# Side-chain changes in a nanobody designed against an EthD domain-containing protein

The starting design is a nanobody that sets its CDR2 and CDR3 loops against a helical surface and neighboring strands of a bacterial EthD domain-containing protein. All structures and binding outcomes described here are computed, not measured.

Target sequence: MIKLSILLARKKELSHEEFVTYHKTNHAQLFASIPVVKKYVKKYVQCHSLLENPPGLPAPAYDGITEIWLDDMEALGKVFTDEQYMAIIRPDEGKFIDLQGCSFLISTENQVI

Starting nanobody: QVQLQESGGGLVQAGSSLRLACAATGSLLSLFSVGWYRQAPGKQRGMVAIIYRDGDTEYADSVKGRFTISRDNAKNTVYLQMNSLKPEDTATYYCHAVTMTYVGGKLPIDDYWGQGTQVTVSS

The two are predicted to dock like this:
């Protein structure tokens, strides 16, 4: 089991609230509708930053995190190279995400609690 | 850089079989997910079958049980065996090879399409 975390920067034209709304509604529905996603994505979680961090922490660097669980790197490749994913999901990202401002992490989990 | 050449199309009667081949130059197809797609006049291109790098396969519902995709790494070729052909299988069939590359610190893809081979099934 691996997890892909995408640290998301919103498009400058959007407020944080507009980004969150689009992500939770339009984009989430499209993502969940893709057959390759239904087959290979084990869990999909959207995280959205609170607008301010507590005193002593730097301001939030990102507007959110998309977290996607897959069995392995081959499953990740199957999703991201899928023709419907490329035709539907990737263009929709361009409507609300600043793709150049995003960061990517592929990880494994160790649940301590 | 990578070139794909389809072959094996033709005109056949309903109930017949054909085997399409997609041969590659410029890279090894074992590094790619390879798929067959088809497009009939006036319709959108649709997936027919995919063989992934790990050997897993996917089929469109309309071809399950009739079509089989396979890979021959020694010949650097992917095949589509099409049995029990129907008039609705009439289309141009395209080979598509795709892989992820991690160049530039992003999750980009490289993909390549063949020129297509015509399959016509008469009733």
């Amino acid at each position: 089991m691996i997890k892909l975390s995408i640290l998301l920067a919103r498009k400058k034209e959007l407020s944080h609230e507009e980004f969150v709304t689009y992500h939770k509604t339009n984009h989430a529905q499209l993502f969940a509708s893709i057959p390759v996603v239904k087959k290979y994505v084990k869990k999909y979680v959207q995280c959205h930053s609170l607008l301010e961090n507590p005193p002593g922490l730097p301001a939030p660097a990102y507007d959110g995190i998309t977290e996607i669980w897959l069995d392995d790197m081959e499953a990740l490749g199957k999703v991201f190279t899928d023709e419907q994913y490329m035709a539907i999901i990737r263009p929709d990202e361009g409507k609300f995400i600043d793709l150049q401002g995003c960061s990517f992490l592929i990880s494994t989990e160790n649940q301590v609690i | 850089q990578v070139q794909l050449q389809e072959s094996g199309g033709g005109l056949v009667q309903a109930g017949s079989s054909l085997r399409l081949a997609c041969a590659a130059t410029g890279s090894l197809l074992s590094l790619f997910s390879v798929g067959w797609y088809r497009q009939a006049p006036g319709k959108q291109r649709g997936m027919v079958a995919i063989i992934y790098r790990d050997g897993d396969t996917e089929y469109a519902d309309s071809v399950k049980g009739r079509f089989t995709i396979s890979r021959d790494n020694a010949k650097n070729t992917v095949y589509l065996q099409m049995n029990s052909l129907k008039p609705e299988d009439t289309a141009t069939y395209y080979c598509h090879a795709v892989t992820m590359t991690y160049v530039g610190g992003k999750l980009p893809i490289d993909d390549y399409w063949g020129q297509g081979t015509q399959v016509t099934v008469s009733s």

Numbering runs sequentially along each chain, without an antibody scheme, and residues belong to the binder unless marked as the target's. In CDR2, Arg53 forms a salt bridge with target Glu74, while Tyr52, Asp54 and Asp56 gather around target Lys78. CDR3 lays Val98, Met100, Leu107 and Ile109 across a largely nonpolar patch. From the framework, Tyr37 and Arg45 meet target Glu83, and Glu58 pairs with target Lys39.

Each variant is made from and compared with the template, meaning the best design so far.

## CDR3 and the flanking charge pairs

With p.Tyr102Asn, predicted binding is essentially unchanged, and the template stays. Tyr102 in CDR3 only grazes target Met73 and Leu76, and asparagine finds no lasting partner. Leu107 also loses its contacts with target Leu4 and Phe104, at no evident cost.

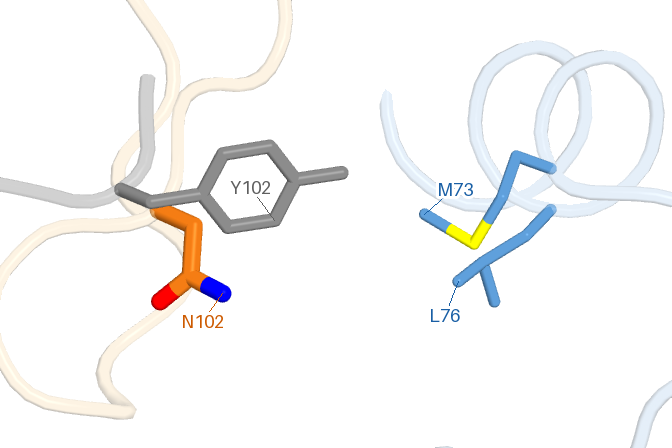
p.Tyr102Asn near target Met73 and Leu76, with the old side chain gray, the new one orange and target residues blue. These views use one predicted model apiece and draw its polar contacts as dashes; the text follows the consensus of the predictions, so the two can differ.

The framework change p.Glu58Asp leaves predicted binding about the same and is not adopted. The shorter aspartate keeps the salt bridge to target Lys39 and rests against that residue, so either acid appears to serve.

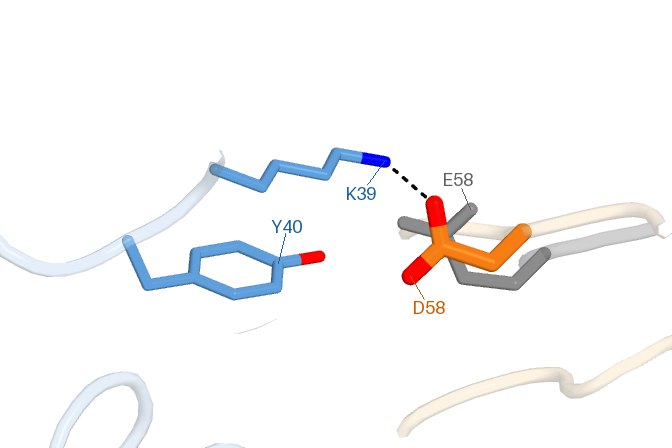
p.Glu58Asp with target Lys39 and Tyr40.

Combining p.Glu58Asp, p.Thr99Tyr and p.Ile109His gives a far poorer predicted binder, with no reliable placement on the target. In the template, Thr99 skims target Thr81, and Ile109 lies against target Thr81 and Met86. Since Asp58 is tolerated alone, the two new CDR3 rings are the likelier cause, though their effects cannot be separated.

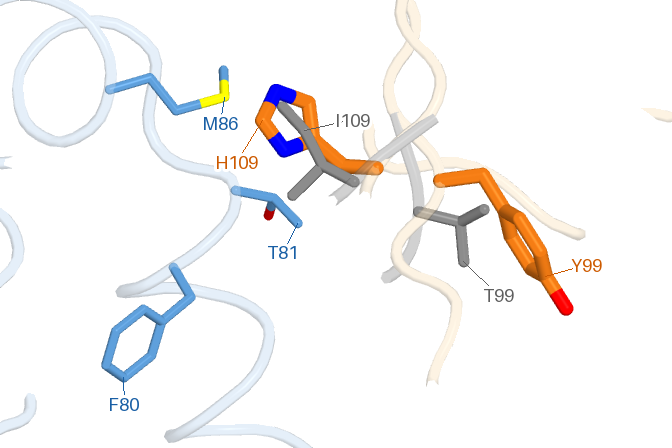
p.Ile109His and p.Thr99Tyr with target Phe80, Thr81 and Met86.

Predicted binding is greatly reduced by p.Asp56Trp in CDR2. Asp56 forms a salt bridge with target Lys78, which a bulky, neutral indole cannot reproduce. The variant's position is uncertain, so lost charge and crowding both remain possible explanations.

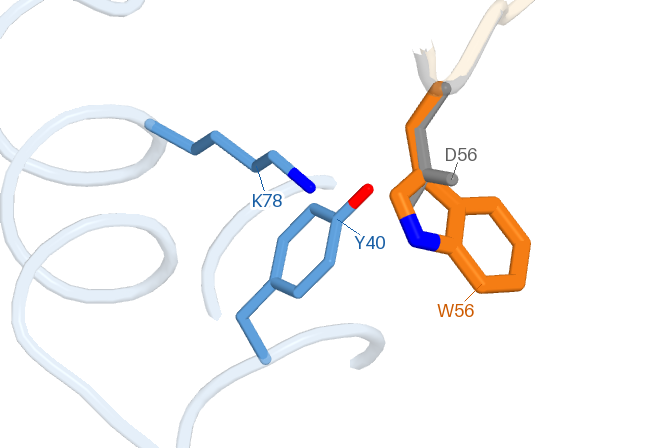
p.Asp56Trp laid onto the template's pose, with target Tyr40 and Lys78.

The p.Ile109Val variant is a better predicted binder and becomes the template. Valine, one carbon smaller, retains this CDR3 position's contact with target Met86 and gives up the one with target Thr81. A compact nonpolar group may settle more easily here, although the contacts alone do not explain the gain.

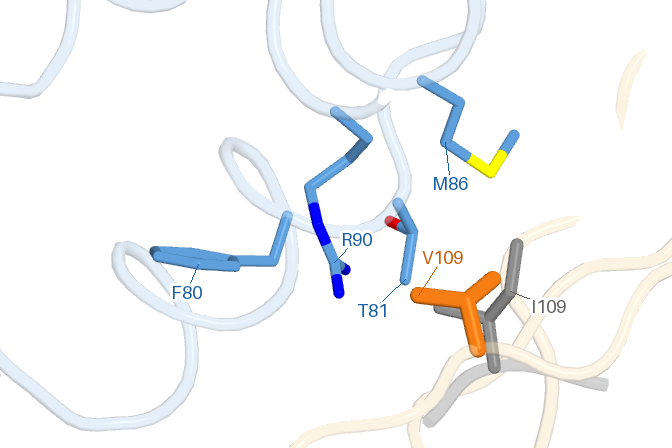
p.Ile109Val with target Phe80, Thr81, Met86 and Arg90.

## The nonpolar patch and the adjoining helix

With p.Leu107Glu, predicted binding is sharply reduced. Leu107 in CDR3 nestles against target Leu4 and Phe104, both on strands, whereas the variant has no dependable docking arrangement. Burying a carboxylate among these hydrophobic groups would probably cost favorable interactions with water.

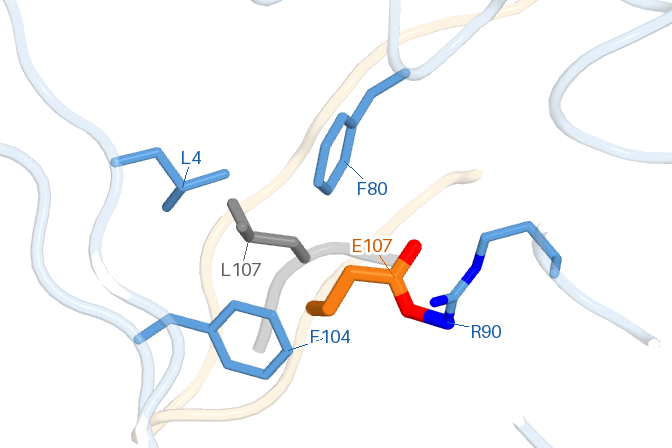
p.Leu107Glu with target Leu4, Phe80, Arg90 and Phe104.

The CDR2 change p.Tyr52Glu yields a much poorer predicted binder. The tyrosine lies along target Lys78. Glutamate could in principle pair with that lysine, yet no credible complex emerges, suggesting that the ring's broad surface matters more than another negative charge.

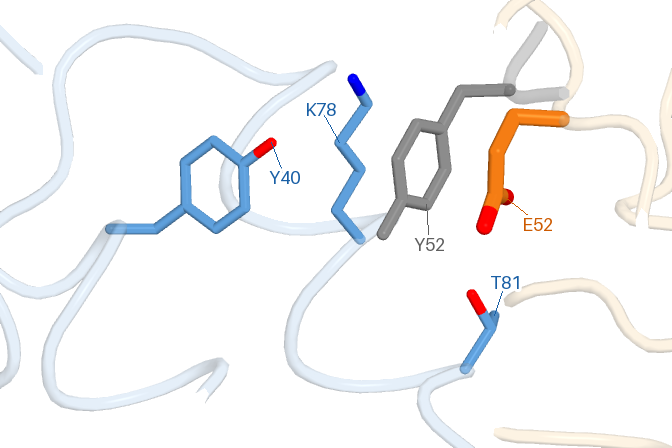
p.Tyr52Glu with target Tyr40, Lys78 and Thr81.

In CDR1, p.Ser33Leu greatly reduces predicted binding. Ser33 only brushes target Thr81, and the variant cannot be placed with confidence. With so little contact to lose, a plausible inference is that leucine needs more room than the site offers.

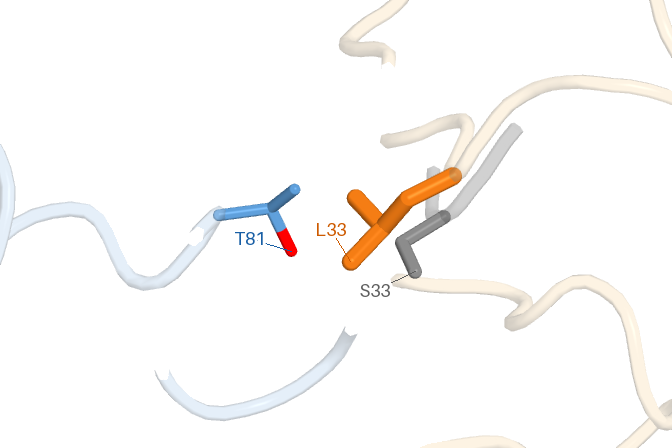
p.Ser33Leu beside target Thr81.

A far poorer predicted binder results from p.Val98Thr. In this template, Val98 of CDR3 touches target Thr81 and Met86; with threonine, the binding geometry is unresolved. The two side chains are nearly alike in shape, so exchanging a methyl for a hydroxyl points to polarity as the problem.

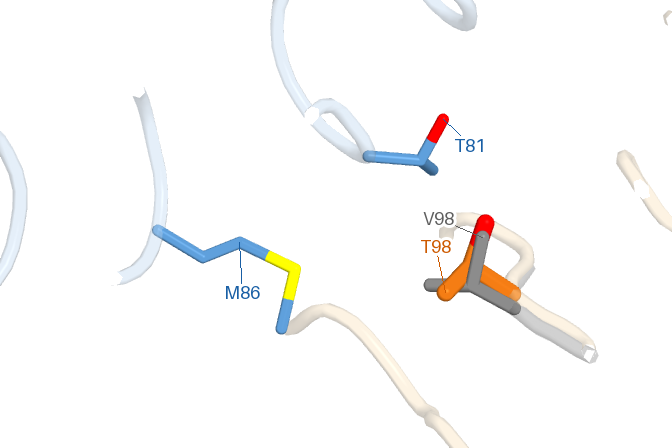
p.Val98Thr with target Thr81 and Met86.

## CDR2 and CDR3 contacts across the site

Together, p.Arg53Ser, p.Asp54Ser and p.Lys106Arg strongly reduce predicted binding and leave no trustworthy model of the complex. The serines remove the charges that pair with target Glu74 and Lys78, while arginine replaces a lysine hydrogen-bonded to target Gln100. Any relief of the repulsion between Asp54 and target Glu74 is apparently outweighed, but no single change can be blamed.

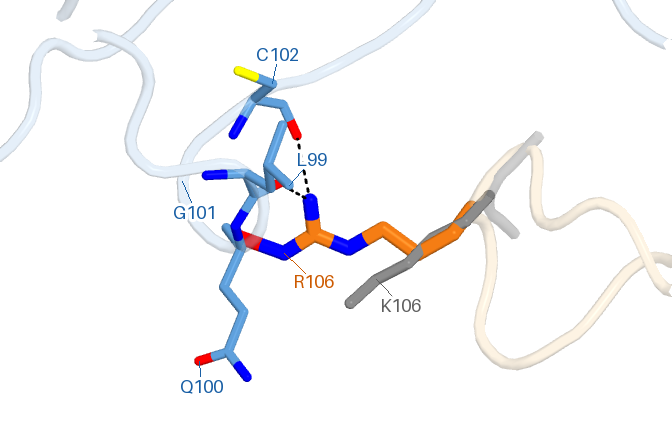
p.Lys106Arg with target Leu99, Gln100, Gly101 and Cys102.

The p.Leu107Gly variant is a much poorer predicted binder, with no well-defined position on the target. Glycine removes the side chain that covers target Leu4 and Phe104 and may loosen the loop. Alongside the glutamate result, this suggests a need for hydrophobic bulk, beyond simply avoiding charge.

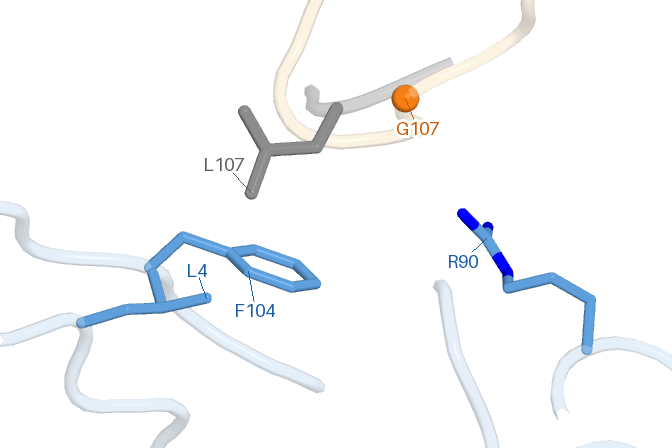
p.Leu107Gly with target Leu4, Arg90 and Phe104.

Predicted binding is greatly reduced with p.Arg53Gly. The change deletes the side chain that bridges to target Glu74, and the nanobody no longer docks convincingly. Both the missing charge pair and a more flexible CDR2 backbone may contribute.

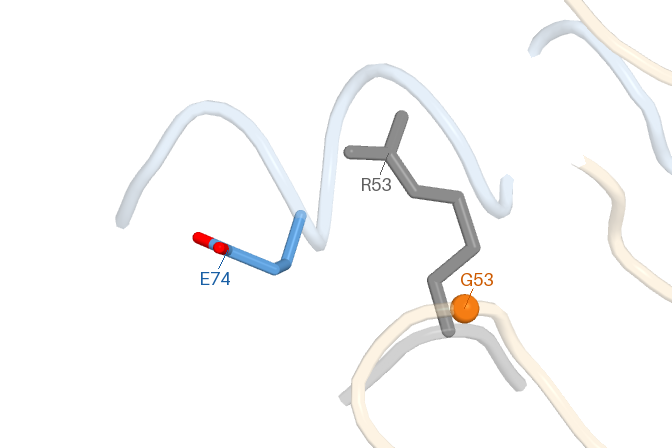
p.Arg53Gly beside target Glu74.

The variant carrying p.Tyr52Lys, p.Thr99Lys and p.Met100Ile is a poorer predicted binder. In the template, Tyr52 meets target Lys78, Thr99 lightly touches target Thr81, and Met100 covers target Phe80 and Thr81. Lys52 might repel the target lysine, but the new contacts are too uncertain to interpret and none of the changes is isolated.

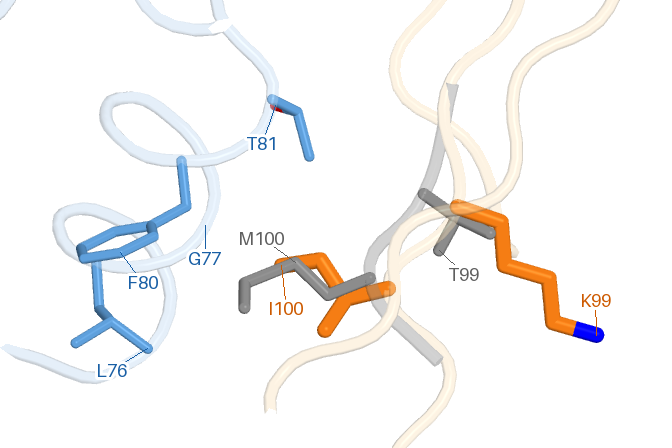
p.Met100Ile and p.Thr99Lys laid onto the template's pose, with target Leu76, Gly77, Phe80 and Thr81.

Introducing p.Asp54Gln, p.Met100Tyr and p.Tyr102Ile reduces predicted binding. Gln54 rests on target Glu74 in place of the salt bridge to target Lys78, and Arg53 loses its own bridge. Tyr100 contacts target Leu76, Gly77 and Thr81 but not Phe80, while Ile102 reaches target Ile106.

Elsewhere, Gly105 gains a backbone hydrogen bond with target Phe104, and Lys106 trades its earlier bond to target Gln100 for bonds to the backbone of target Gln100 and Cys102. These additions seem not to repay the losses.

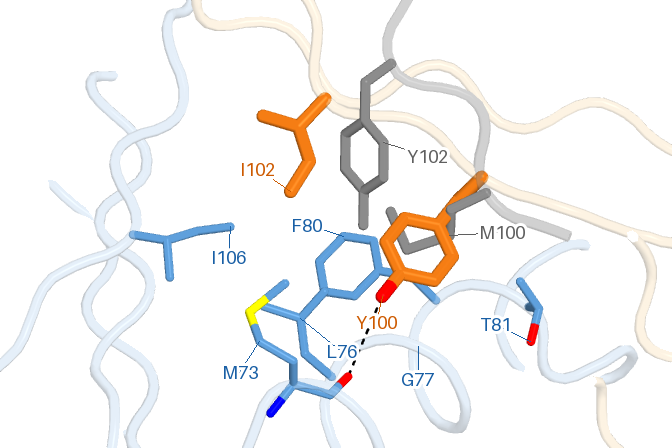
p.Met100Tyr and p.Tyr102Ile with target Leu76, Gly77, Phe80, Thr81 and Ile106.

With p.Tyr52Gln, the nanobody is a far poorer predicted binder and its orientation is unsettled. Glutamine removes the ring beside target Lys78 without adding charge. Acidic, basic and neutral replacements all accompany reduced predicted binding, which supports a role for the aromatic surface.

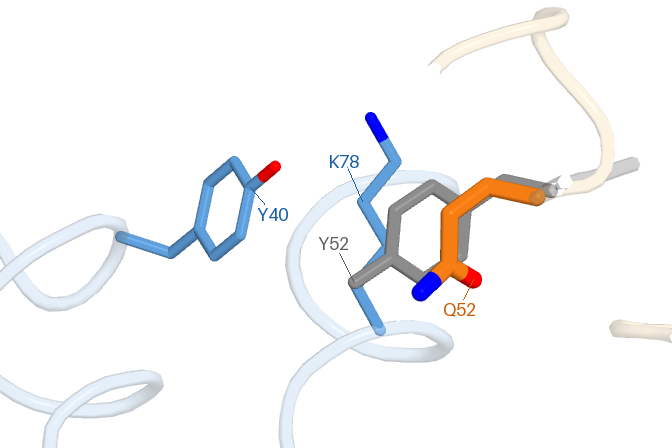
p.Tyr52Gln with target Tyr40 and Lys78.

## Around target Phe80 and the interface rim

Predicted binding is improved by p.Met100Leu, which joins Val109 in the template. Leucine keeps the contact with target Phe80 and drops that with target Thr81, while the backbone of Lys106 gains a hydrogen bond to target Arg90. Being less flexible than methionine, leucine may fit against the aromatic ring at lower cost.

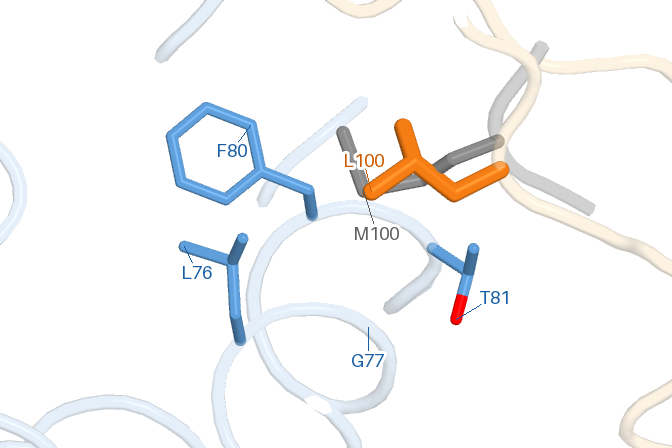
p.Met100Leu with target Leu76, Gly77, Phe80 and Thr81.

The combination of p.Glu58Lys, p.Val98Ile and p.Gly104Asn makes a better predicted binder, and all three changes enter the template. Reversing the charge at position 58 switches its salt bridge from target Lys39 to target Asp82. Ile98 spans target Thr81 and Met86, where valine in the preceding template reaches only the threonine. Position 104 has no persistent target contact before or after.

Asp54 now also leans on target Glu74, and Leu100 on target Leu76 and Gly77. Tyr37 and Arg45 release target Glu83, and the bond from Lys106 to target Arg90 disappears. The gain can be assigned only to the set.

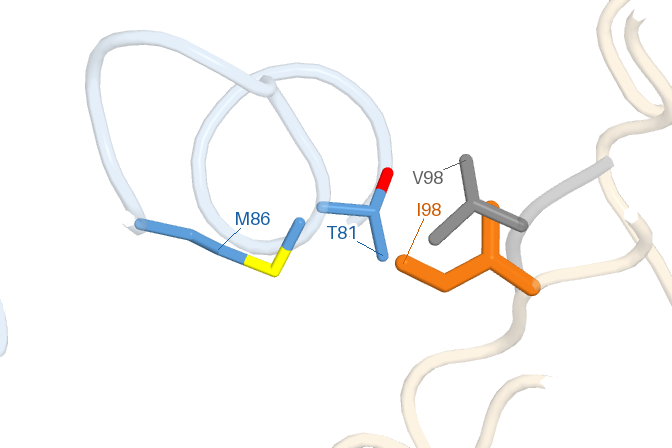
p.Val98Ile with target Thr81 and Met86.

The change p.Arg53Val reduces predicted binding. Arginine both presses against target Glu74 and pairs with its charge, whereas the short, neutral valine makes no sustained contact. Because valine does not add glycine's flexibility, this strengthens the case that the arginine side chain itself matters.

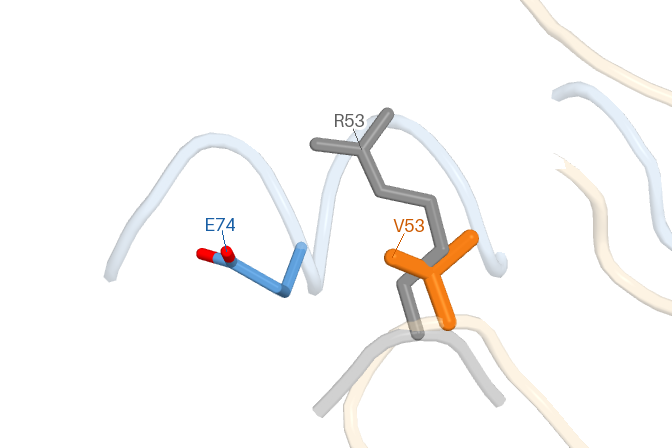
p.Arg53Val beside target Glu74.

With p.Leu100Ile, p.Tyr102Leu and p.Gly105Met, predicted binding is greatly reduced. Ile100 preserves the contacts with target Leu76, Gly77 and Phe80. In this template, however, Tyr102 lies against target Phe104 and Ile106, and both it and the Gly105 backbone hydrogen-bond to the backbone of target Phe104. Leu102 keeps none of this, and Met105 only grazes that phenylalanine.

Asp54 also withdraws from target Glu74, and Lys106 loses its bond to the backbone of target Cys102. Disruption along the target strand is a likely cause, though the changes are not tested separately.

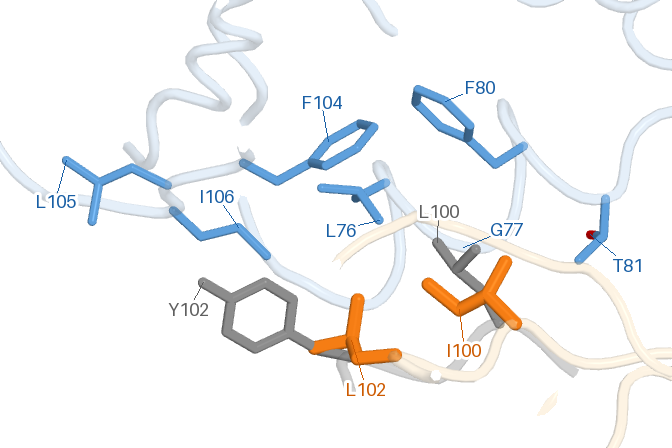
p.Leu100Ile and p.Tyr102Leu with target Leu76, Gly77, Phe80, Phe104 and Ile106.

## The complete interface

The best design carries p.Glu58Lys, p.Val98Ile, p.Met100Leu, p.Gly104Asn and p.Ile109Val. It is a far better predicted binder than the starting nanobody, and its interface is modelled with moderate confidence.

Final nanobody: QVQLQESGGGLVQAGSSLRLACAATGSLLSLFSVGWYRQAPGKQRGMVAIIYRDGDTKYADSVKGRFTISRDNAKNTVYLQMNSLKPEDTATYYCHAITLTYVNGKLPVDDYWGQGTQVTVSS

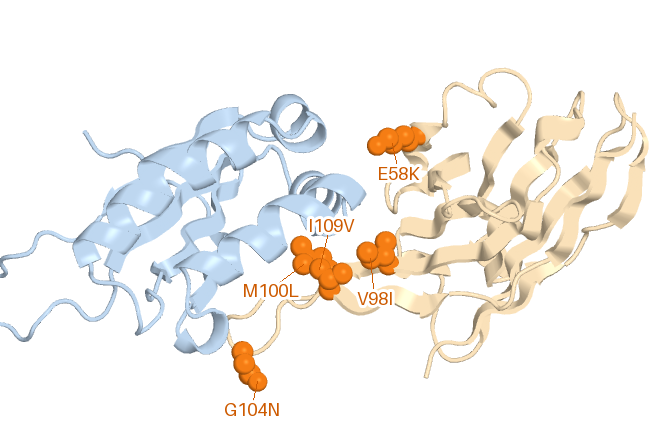
The final complex, with the target pale blue, the binder pale orange and side chains that differ from the start as orange spheres.

In CDR2, the predictions favor complementing the charges of the target helix: Arg53 for target Glu74, and Asp54 and Asp56 with the Tyr52 ring for target Lys78. Framework position 58 is more permissive, since either charge finds a partner.

In CDR3, they favor closely fitted aliphatic side chains: Ile98 at target Thr81 and Met86, Leu100 at target Leu76, Gly77 and Phe80, Leu107 at target Leu4, Phe80 and Phe104, and the smaller valine at 109. Tyr102, Gly105 and Lys106 supply hydrogen bonds to the target backbone. Tyr102 is dispensable at the start but well engaged in the final design, so tolerance in one template may not carry over to another.

The predictions argue against polarity at 98, an acid or glycine at 107, bulk at 33, and removal of the CDR2 ring or its neighboring salt bridges.